The target is enhancer of rudimentary homolog.

Target sequence: MIRIQKLTAVAEFGAMSHTILLIQTTKRPEGRTYADYKSVNECMEGVCKIMNPNSPSIKYDISQLFDFINDLADLSCLVYRADTQTYQPYKKDWIKEKIYMLLHRQAQQADK

Starting nanobody, numbered sequentially along the chain: QVQLVESGGALVQPGGSLRLSCAASGFTFSDHLMRWYRQAPGKEREWVAYIFPGGFDISYEDSVKGRFTISRDDARNTVYLQMNSLKPEDTAVYYCAKRDDESPEENAFSWGQGTQVTVSS

The predicted pose of the binder on its target:
């Protein structure tokens, strides 16, 4: 079991890229929500906080987080790319992989 | 030097089964999400399935769900695709892939050379 801890900023892809999160919890269109973030990392933290919005620290079983994400009717984000001056769309699998990689990297740093 | 080598592609009849393998080296395989893609002639490469480290999360493209099973053997650095109930529309070159997690490019993948699967009556 991998425990999810609070995500911290690290130097990586999208660290300063404006990111727009698109989320729809049910198939009803009125359930669509948009949020924007200053970075990809803040967006990923935002996704984690949607599951547990009142916790002062984020502790998750990654399996529970992924079950939550898999049950969403839609989840995607738009990441600003300075090199093309456009927003690139990314879907659930990318978001899950990015969250996994950020948490794995944090766990490795904490063990040092 | 990431290397991915697919094998097991063959000519099979509709309804048949085939198991693909992808041998991986040059990275810590057990830390990476592994993917299968396929490319039919004249079409764009499309995602088929992925499997997270330790197999804790698995997903499939809708047209293969229930027929294909992705698996991995982290001790042998190998990812597999068991393909059952094959259809002519499954005809494609099949690729395994891993995302290059050190690249700023979102679609920066390391690819194998592919293995040809042909489903024909």
């Amino acid at each position: 079991m991998i425990r999810i801890q609070k995500l911290t900023a690290v130097a990586e892809f999208g660290a300063m890229s404006h990111t727009i999160l698109l989320i729809q919890t049910t198939k009803r269109p009125e359930g669509r929500t948009y949020a924007d973030y200053k970075s990809v990392n803040e967006c990923m933290e935002g996704v984690c906080k949607i599951m547990n919005p009142n916790s002062p620290s984020i502790k998750y079983d990654i399996s529970q987080l992924f079950d939550f994400i898999n049950d969403l009717a839609d989840l995607s984000c738009l990441v600003y790319r300075a090199d093309t001056q456009t927003y690139q769309p990314y879907k659930k699998d990318w978001i899950k992989e990015k969250i996994y990689m950020l948490l794995h990297r944090q766990a490795q740093q904490a063990d040092k | 030097q990431v290397q991915l080598v697919e094998s097991g592609g063959a000519l099979v009849q509709p309804g048949g089964s085939l198991r693909l393998s992808c041998a991986a080296s040059g990275f810590t395989f057990s830390d990476h999400l592994m993917r299968w893609y396929r490319q039919a002639p004249g079409k764009e490469r499309e995602w088929v399935a992925y499997i997270f480290p330790g197999g804790f999360d698995i997903s499939y493209e809708d047209s293969v769900k229930g027929r294909f099973t992705i698996s991995r053997d982290d001790a042998r650095n190998t990812v597999y695709l068991q393909m059952n109930s094959l259809k002519p529309e499954d005809t494609a070159v099949y690729y395994c892939a891993k995302r290059d997690d050190e690249s700023p490019e979102e679609n920066a993948f390391s690819w194998g050379q592919g293995t040809q699967v042909t489903v024909s009556s």

All structures and binding effects described here are computed, not measured.

The first mutant changes the binder's Phe52 to Leu and Glu106 to Ile, and modeling suggests that it loses affinity relative to the starting design. Phe52, in CDR2, rests against the target's helical residues Phe66, Lys96, Glu97 and Tyr100, while Glu106, in CDR3, lies against target Trp94. The mutant cannot be placed reliably on the target. Leucine may cover too little of the surface under the ring, but the two mutations cannot be judged separately.

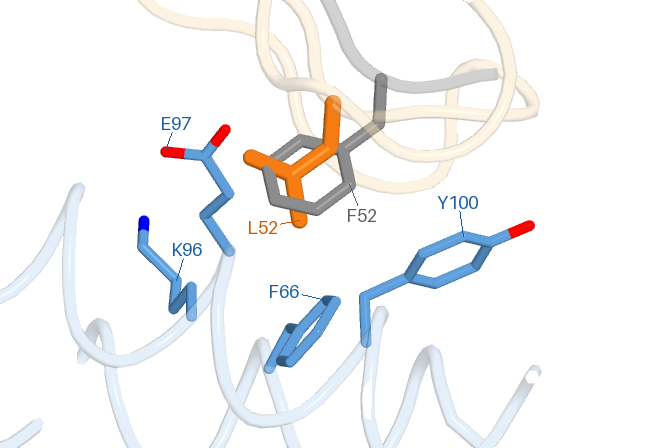
Binder Phe52 to Leu, with the old side chain in gray, the new one in orange, and target Phe66, Lys96, Glu97 and Tyr100 in blue. Throughout, dashed lines are the polar contacts of just the one model drawn; some don't hold up in repeat predictions, and the text doesn't count them.

Leu33 to Asn, in CDR1, is predicted to make the binder neither tighter nor looser than the starting design. Asparagine keeps leucine's contact with target Glu97 and adds a hydrogen bond to it. The binder also shifts: its Arg99 gains a salt bridge to target Asp93, its Pro104 reaches target Phe13 and Tyr90, and its Tyr50 leaves Asp93. These extra contacts bring no net benefit, and Leu33 stays.

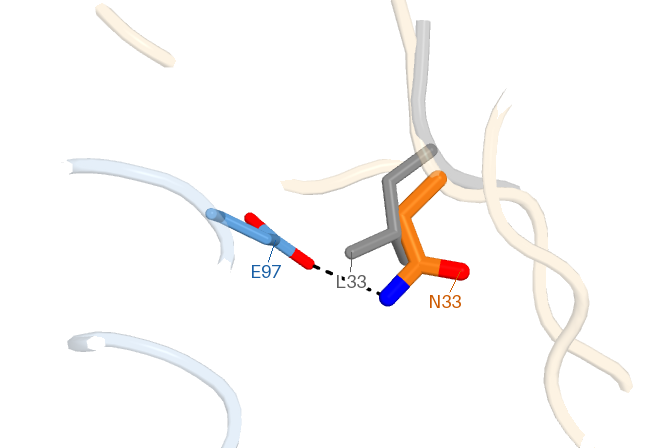
Binder Leu33 to Asn, beside target Glu97.

Judged against the starting design, Glu106 to Asp confers no appreciable change in predicted binding. Aspartate keeps the charge but is one carbon shorter, and it gives up the contact with target Trp94 without finding another. That contact seems to be worth little in this design. The mutation is not kept.

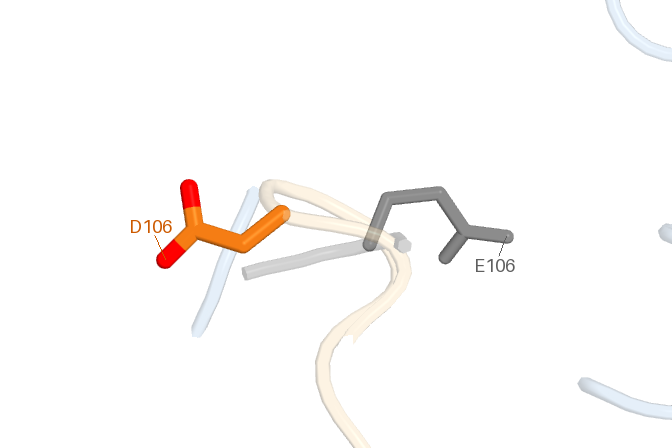
Binder Glu106 to Asp, with the old binder laid onto the new pose and no target residue near enough to draw.

Phe52 to Trp is a predicted loss for binding. Where phenylalanine fits against target Phe66, Lys96, Glu97 and Tyr100, tryptophan leaves the binder without a well-defined position. Aromatic character alone is evidently not enough here, and the fused rings may be too bulky for the site. The starting design remains the best so far.

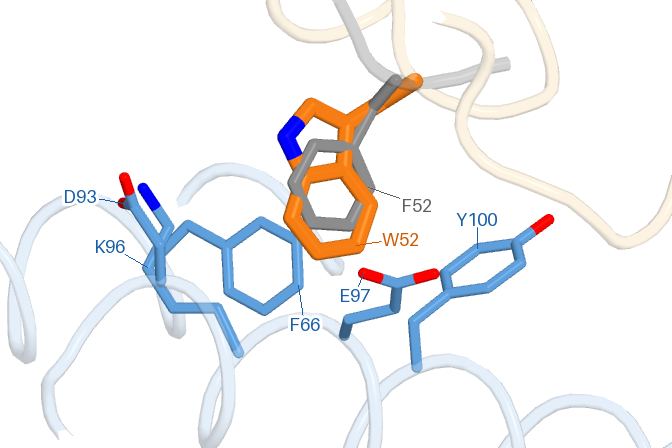
Binder Phe52 to Trp, among target Phe66, Asp93, Lys96, Glu97 and Tyr100.

As a result of Pro53 to Phe in CDR2 and Ser103 to Trp in CDR3, computed affinity is lost. Pro53 sits against target Tyr100, whereas Ser103 has no lasting partner. The mutant yields no dependable complex, so contacts cannot show which change is responsible. Removing proline may loosen CDR2, or either large ring may crowd the interface. Both mutations are dropped.

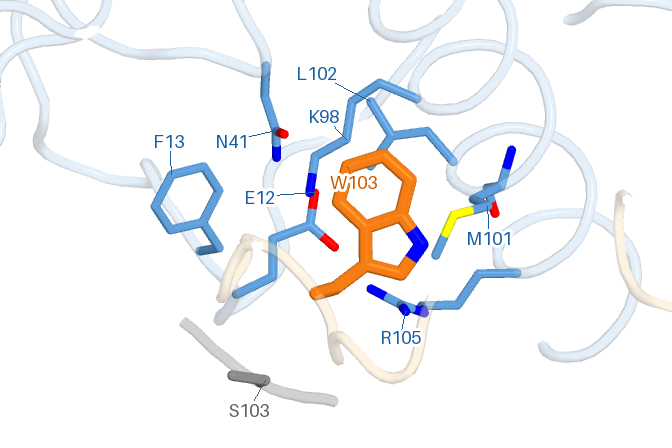
Binder Ser103 to Trp, laid onto the earlier design's pose, near target residues including Phe13, Lys98, Met101 and Leu102.

Under Arg99 to Phe, in CDR3, modeled binding is essentially unaffected. Arginine lies along target Glu97 and forms a salt bridge with it, while phenylalanine leans on target Lys98 instead. A ring against the hydrocarbon part of a lysine may make up for the lost charge pair. With nothing gained, Arg99 stays.

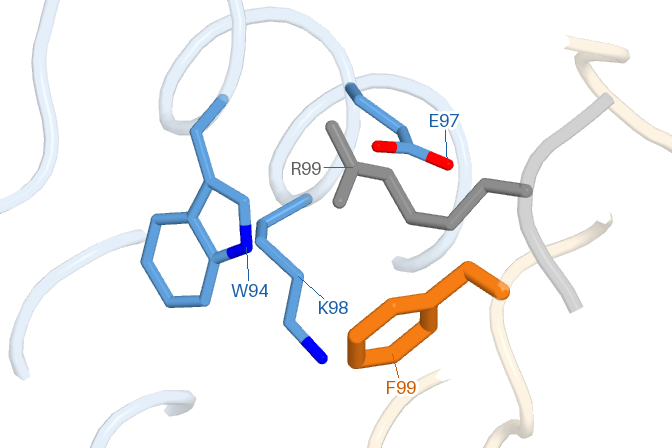
Binder Arg99 to Phe, with target Trp94, Glu97 and Lys98.

With Phe56 to Tyr and Arg99 to Pro together, modeling suggests that the binder loses affinity. Phe56, in CDR2, covers the hydrophobic target residues Ile62 and Phe66, and Arg99 pairs with target Glu97, but the mutant's contacts cannot be assigned with confidence. A hydroxyl could be unwelcome on a nonpolar patch, and proline both removes a charge and constrains the CDR3 backbone. Either could be the cause, and neither is carried forward.

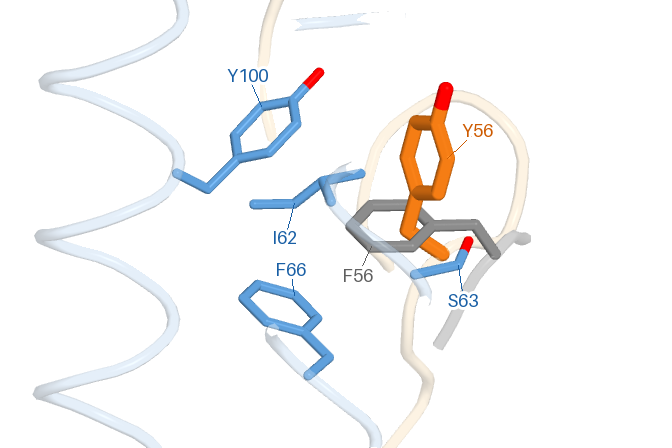
Binder Phe56 to Tyr, with target Ile62, Ser63, Phe66 and Tyr100.

Leu33 to Val is expected to make the nanobody a tighter binder than the starting design. Valine touches target Glu97 just as leucine does, so the differences lie elsewhere. Binder Arg99 adds a salt bridge to target Asp93, while binder Tyr50 loses its contact with that residue. Binder Pro104 settles against target Phe13 and hydrogen-bonds through its backbone to target Tyr90.

A shorter side chain may let CDR3 seat more closely. However, Asn33 produces the same contact changes without a benefit, so they are not the whole explanation. Valine may also avoid the cost of partly burying a polar amide. This mutant becomes the best design so far.

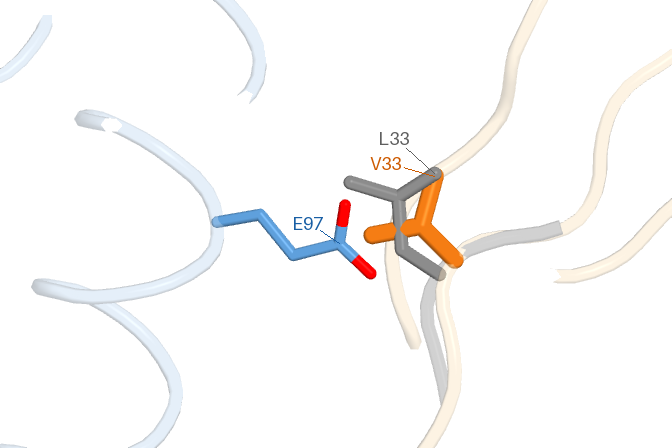
Binder Leu33 to Val, beside target Glu97.

Judged against the Val33 design, Asp31 to Ser with Pro53 to Tyr confers greatly diminished predicted binding. Asp31, in CDR1, only grazes target Met101, His104 and Gln108, and Pro53 meets target Tyr100. No trustworthy arrangement emerges for the mutant, which is set aside. Both mutants with an aromatic residue at binder position 53 fare poorly, which suggests limited room or a need for proline, although each carries a second mutation.

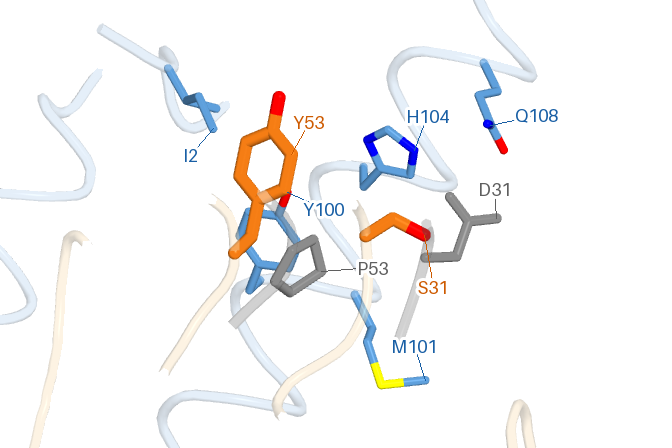
Binder Pro53 to Tyr and Asp31 to Ser, with target Ile2, Tyr100, Met101, His104 and Gln108.

Phe56 to Ser with Glu105 to Arg is a loss for modeled binding. In the best design so far, Phe56 spans target Ile62, Ser63, Phe66 and Tyr100, whereas serine just brushes Phe66. In CDR3, Glu105 makes glancing contact with target Arg81, Gln88 and Tyr90, and arginine finds no stable partner. The binder shifts, and its Pro104 loses target Phe13 and Tyr90. Lost hydrophobic cover and repulsion from target Arg81 are both plausible causes. Neither mutation is kept.

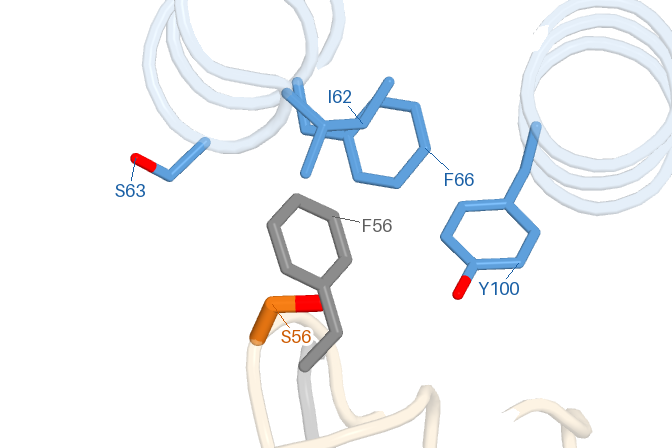
Binder Phe56 to Ser, with target Ile62, Ser63, Phe66 and Tyr100.

As a result of Phe52 to Tyr, predicted affinity is gained. The ring still lies against target Phe66, Glu97 and Tyr100, though no longer Lys96, and the new hydroxyl forms a hydrogen bond to the backbone of Glu97. Tyrosine seems to supply a polar anchor without the width of tryptophan. In CDR3, the Pro104 backbone gains a hydrogen bond to target Gln88 and Glu106 comes to rest on target Trp94, while Asp101 moves near the like charge of target Glu97. Tyr52 joins Val33 in the best design so far.

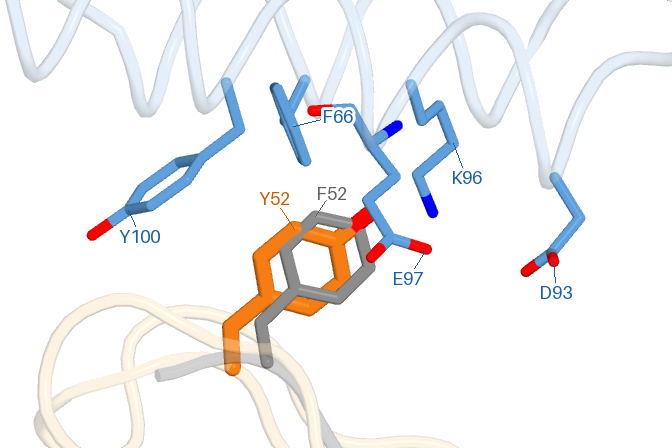
Binder Phe52 to Tyr, among target Phe66, Asp93, Lys96, Glu97 and Tyr100.

Under Tyr50 to His and Phe56 to Ile, both in CDR2, computed binding is better. Tyr50 hydrogen-bonds to target Lys96, whereas histidine only skims Asp93 and Lys96. Isoleucine gives up target Ser63 but keeps nonpolar contact with Ile62, Phe66 and Tyr100. New hydrogen bonds link the backbone of binder Asp31 to target Tyr100, and binder Asp57 to target Asn70. The smaller side chains may let their neighbors approach more closely, but neither can be credited alone. Both are carried forward.

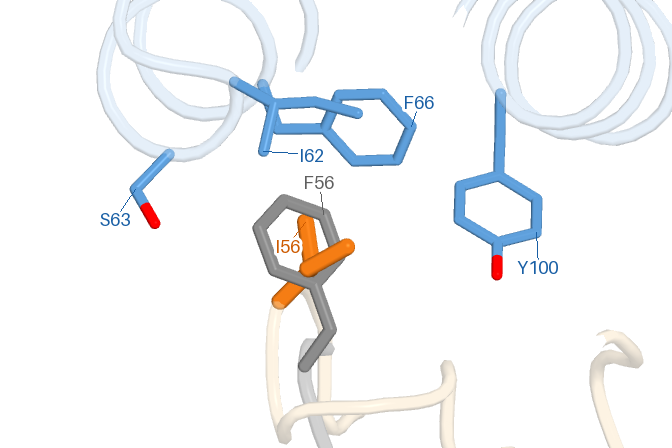
Binder Phe56 to Ile, with target Ile62, Ser63, Phe66 and Tyr100.

Modeling suggests that, with Pro104 to Asp in CDR3, the binder retains about the same affinity. Aspartate preserves the contact with target Phe13 and the backbone hydrogen bond to Tyr90, but loses the contact with Arg81. Binder Asp101 also moves away from target Glu97. A bond made through the backbone does not require a particular side chain, which may explain the tolerance. The best design so far keeps Pro104.

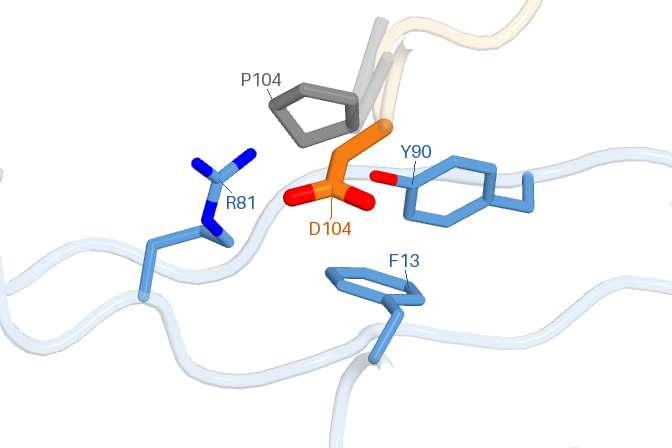
Binder Pro104 to Asp, with target Phe13, Arg81 and Tyr90.

Arg35 to Tyr, in CDR1, is predicted to make the binder looser than the best design so far. Arg35 forms salt bridges with both target Asp93 and Glu97, and tyrosine offers only a hydrogen bond to Glu97. Binder Arg99 loses its own bridge to Asp93 as well. A neutral hydroxyl appears to be a poor substitute for a positive charge against this acidic pair, and Arg35 stays.

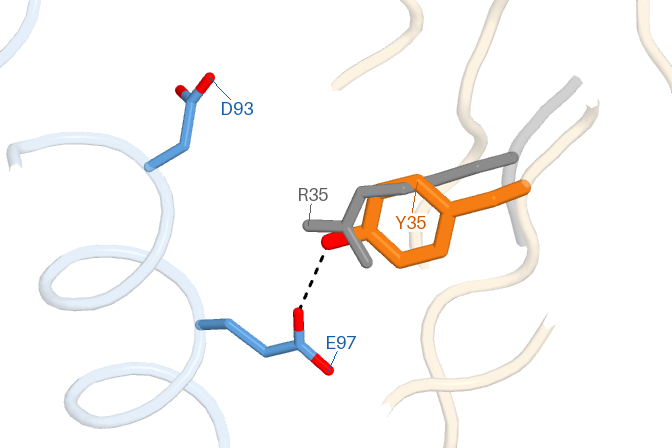
Binder Arg35 to Tyr, facing target Asp93 and Glu97.

Judged against the best design so far, Arg99 to Leu confers much weaker modeled binding. Arg99 now bridges target Asp93 and Glu97 and lies against Trp94, while the leucine mutant has no reliable placement and is discarded. Phenylalanine is tolerated here in the starting design, where arginine engages only Glu97. Arginine may matter more now that it does more, though the two replacements also differ in shape.

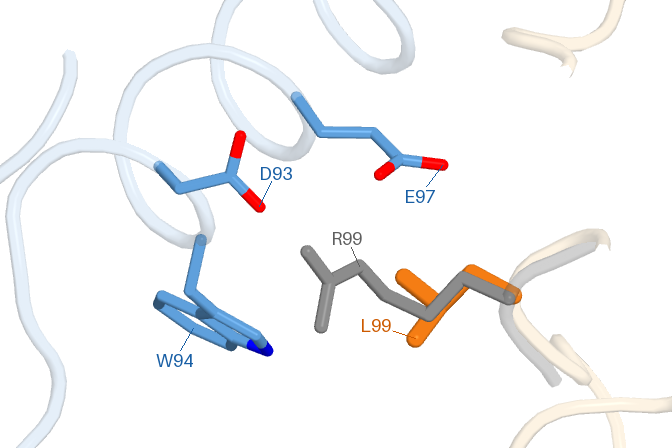
Binder Arg99 to Leu, laid onto the earlier design's pose, with target Asp93, Trp94 and Glu97.

Tyr52 to Val is a large predicted loss for binding. Tyrosine fills the space by target Phe66, Glu97 and Tyr100 and bonds to the Glu97 backbone. With valine, the binder's position becomes uncertain. A short, branched side chain cannot make that hydrogen bond and probably cannot span the site, so Tyr52 is retained.

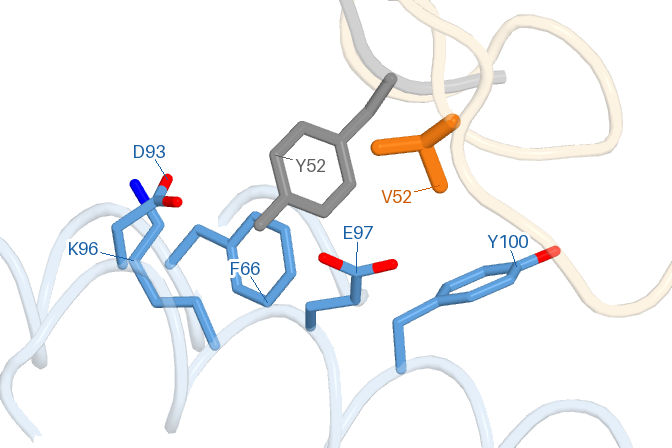
Binder Tyr52 to Val, among target Phe66, Asp93, Lys96, Glu97 and Tyr100.

As a result of Arg99 to Asn, much of the computed affinity is lost. Asparagine still touches target Glu97 and hydrogen-bonds to it, but the salt bridges and the contact with Trp94 disappear. Binder Glu106 also lets go of target Trp94 and the Lys91 backbone. Binder Asp101 no longer sits near Glu97, yet any relief is insufficient. In this design, arginine's charge and reach seem to help hold CDR3 in place, and the mutation is not kept.

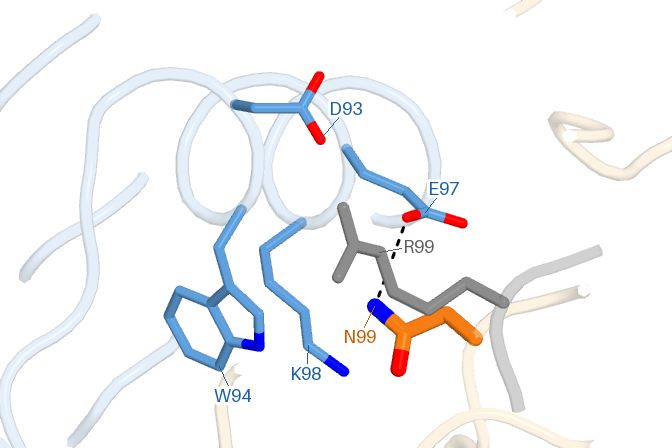
Binder Arg99 to Asn, with target Asp93, Trp94, Glu97 and Lys98.

Under Arg35 to Ile and Glu105 to Pro, predicted binding is far worse. Isoleucine scarcely reaches target Glu97 and cannot form arginine's salt bridges, while proline loses the hydrogen bond from Glu105 to target Gln88. Binder Asp31 also loses its backbone bond to target Tyr100, and binder Arg99 its bridge to Asp93. The result agrees with Arg35 to Tyr, but proline may share the blame. Both mutations are dropped.

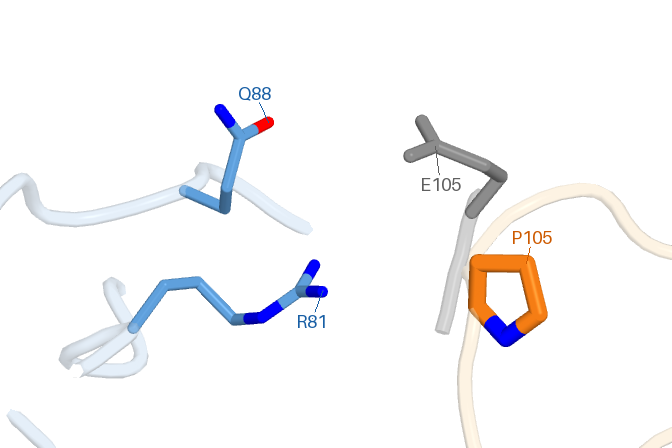
Binder Glu105 to Pro, with target Arg81 and Gln88.

The best design overall carries Leu33 to Val, Tyr50 to His, Phe52 to Tyr and Phe56 to Ile. It is predicted to bind far better than the starting design, with moderate confidence in the modeled interface.

Final sequence: QVQLVESGGALVQPGGSLRLSCAASGFTFSDHVMRWYRQAPGKEREWVAHIYPGGIDISYEDSVKGRFTISRDDARNTVYLQMNSLKPEDTAVYYCAKRDDESPEENAFSWGQGTQVTVSS

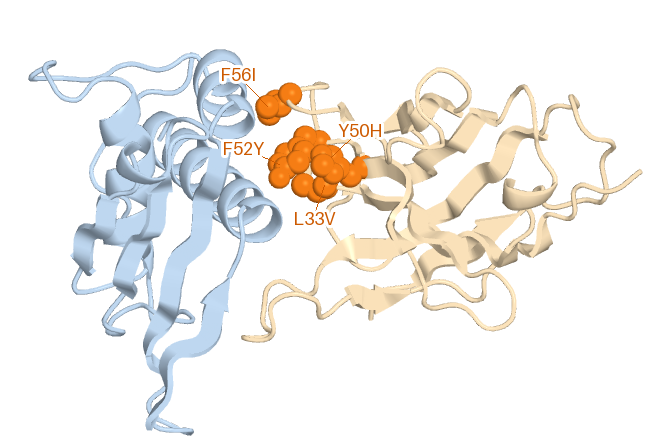
The final complex, with the target in pale blue, the binder in pale orange and the side chains that differ from the start as orange spheres.

The predictions favor a binder that meets two features of the target's helices. The acidic pair Asp93 and Glu97 is best served by arginines at binder positions 35 and 99, with a compact valine nearby at 33. The hydrophobic surface of Ile62, Phe66 and Tyr100 is best served by tyrosine at binder position 52. Paired mutations also suggest, less firmly, proline at 53 and a nonpolar residue at 56, where isoleucine does well alongside His50. The binder's Asp31, Asp57 and CDR3 residues 104 to 106 add supporting contacts, and aspartate is tolerated at 104 and, in the starting design, at 106.

The predictions argue against tryptophan or a small aliphatic residue at binder position 52, and against removing either arginine once both engage the acidic pair. More tentatively, they also disfavor aromatic residues at 53 and serine or tyrosine at 56.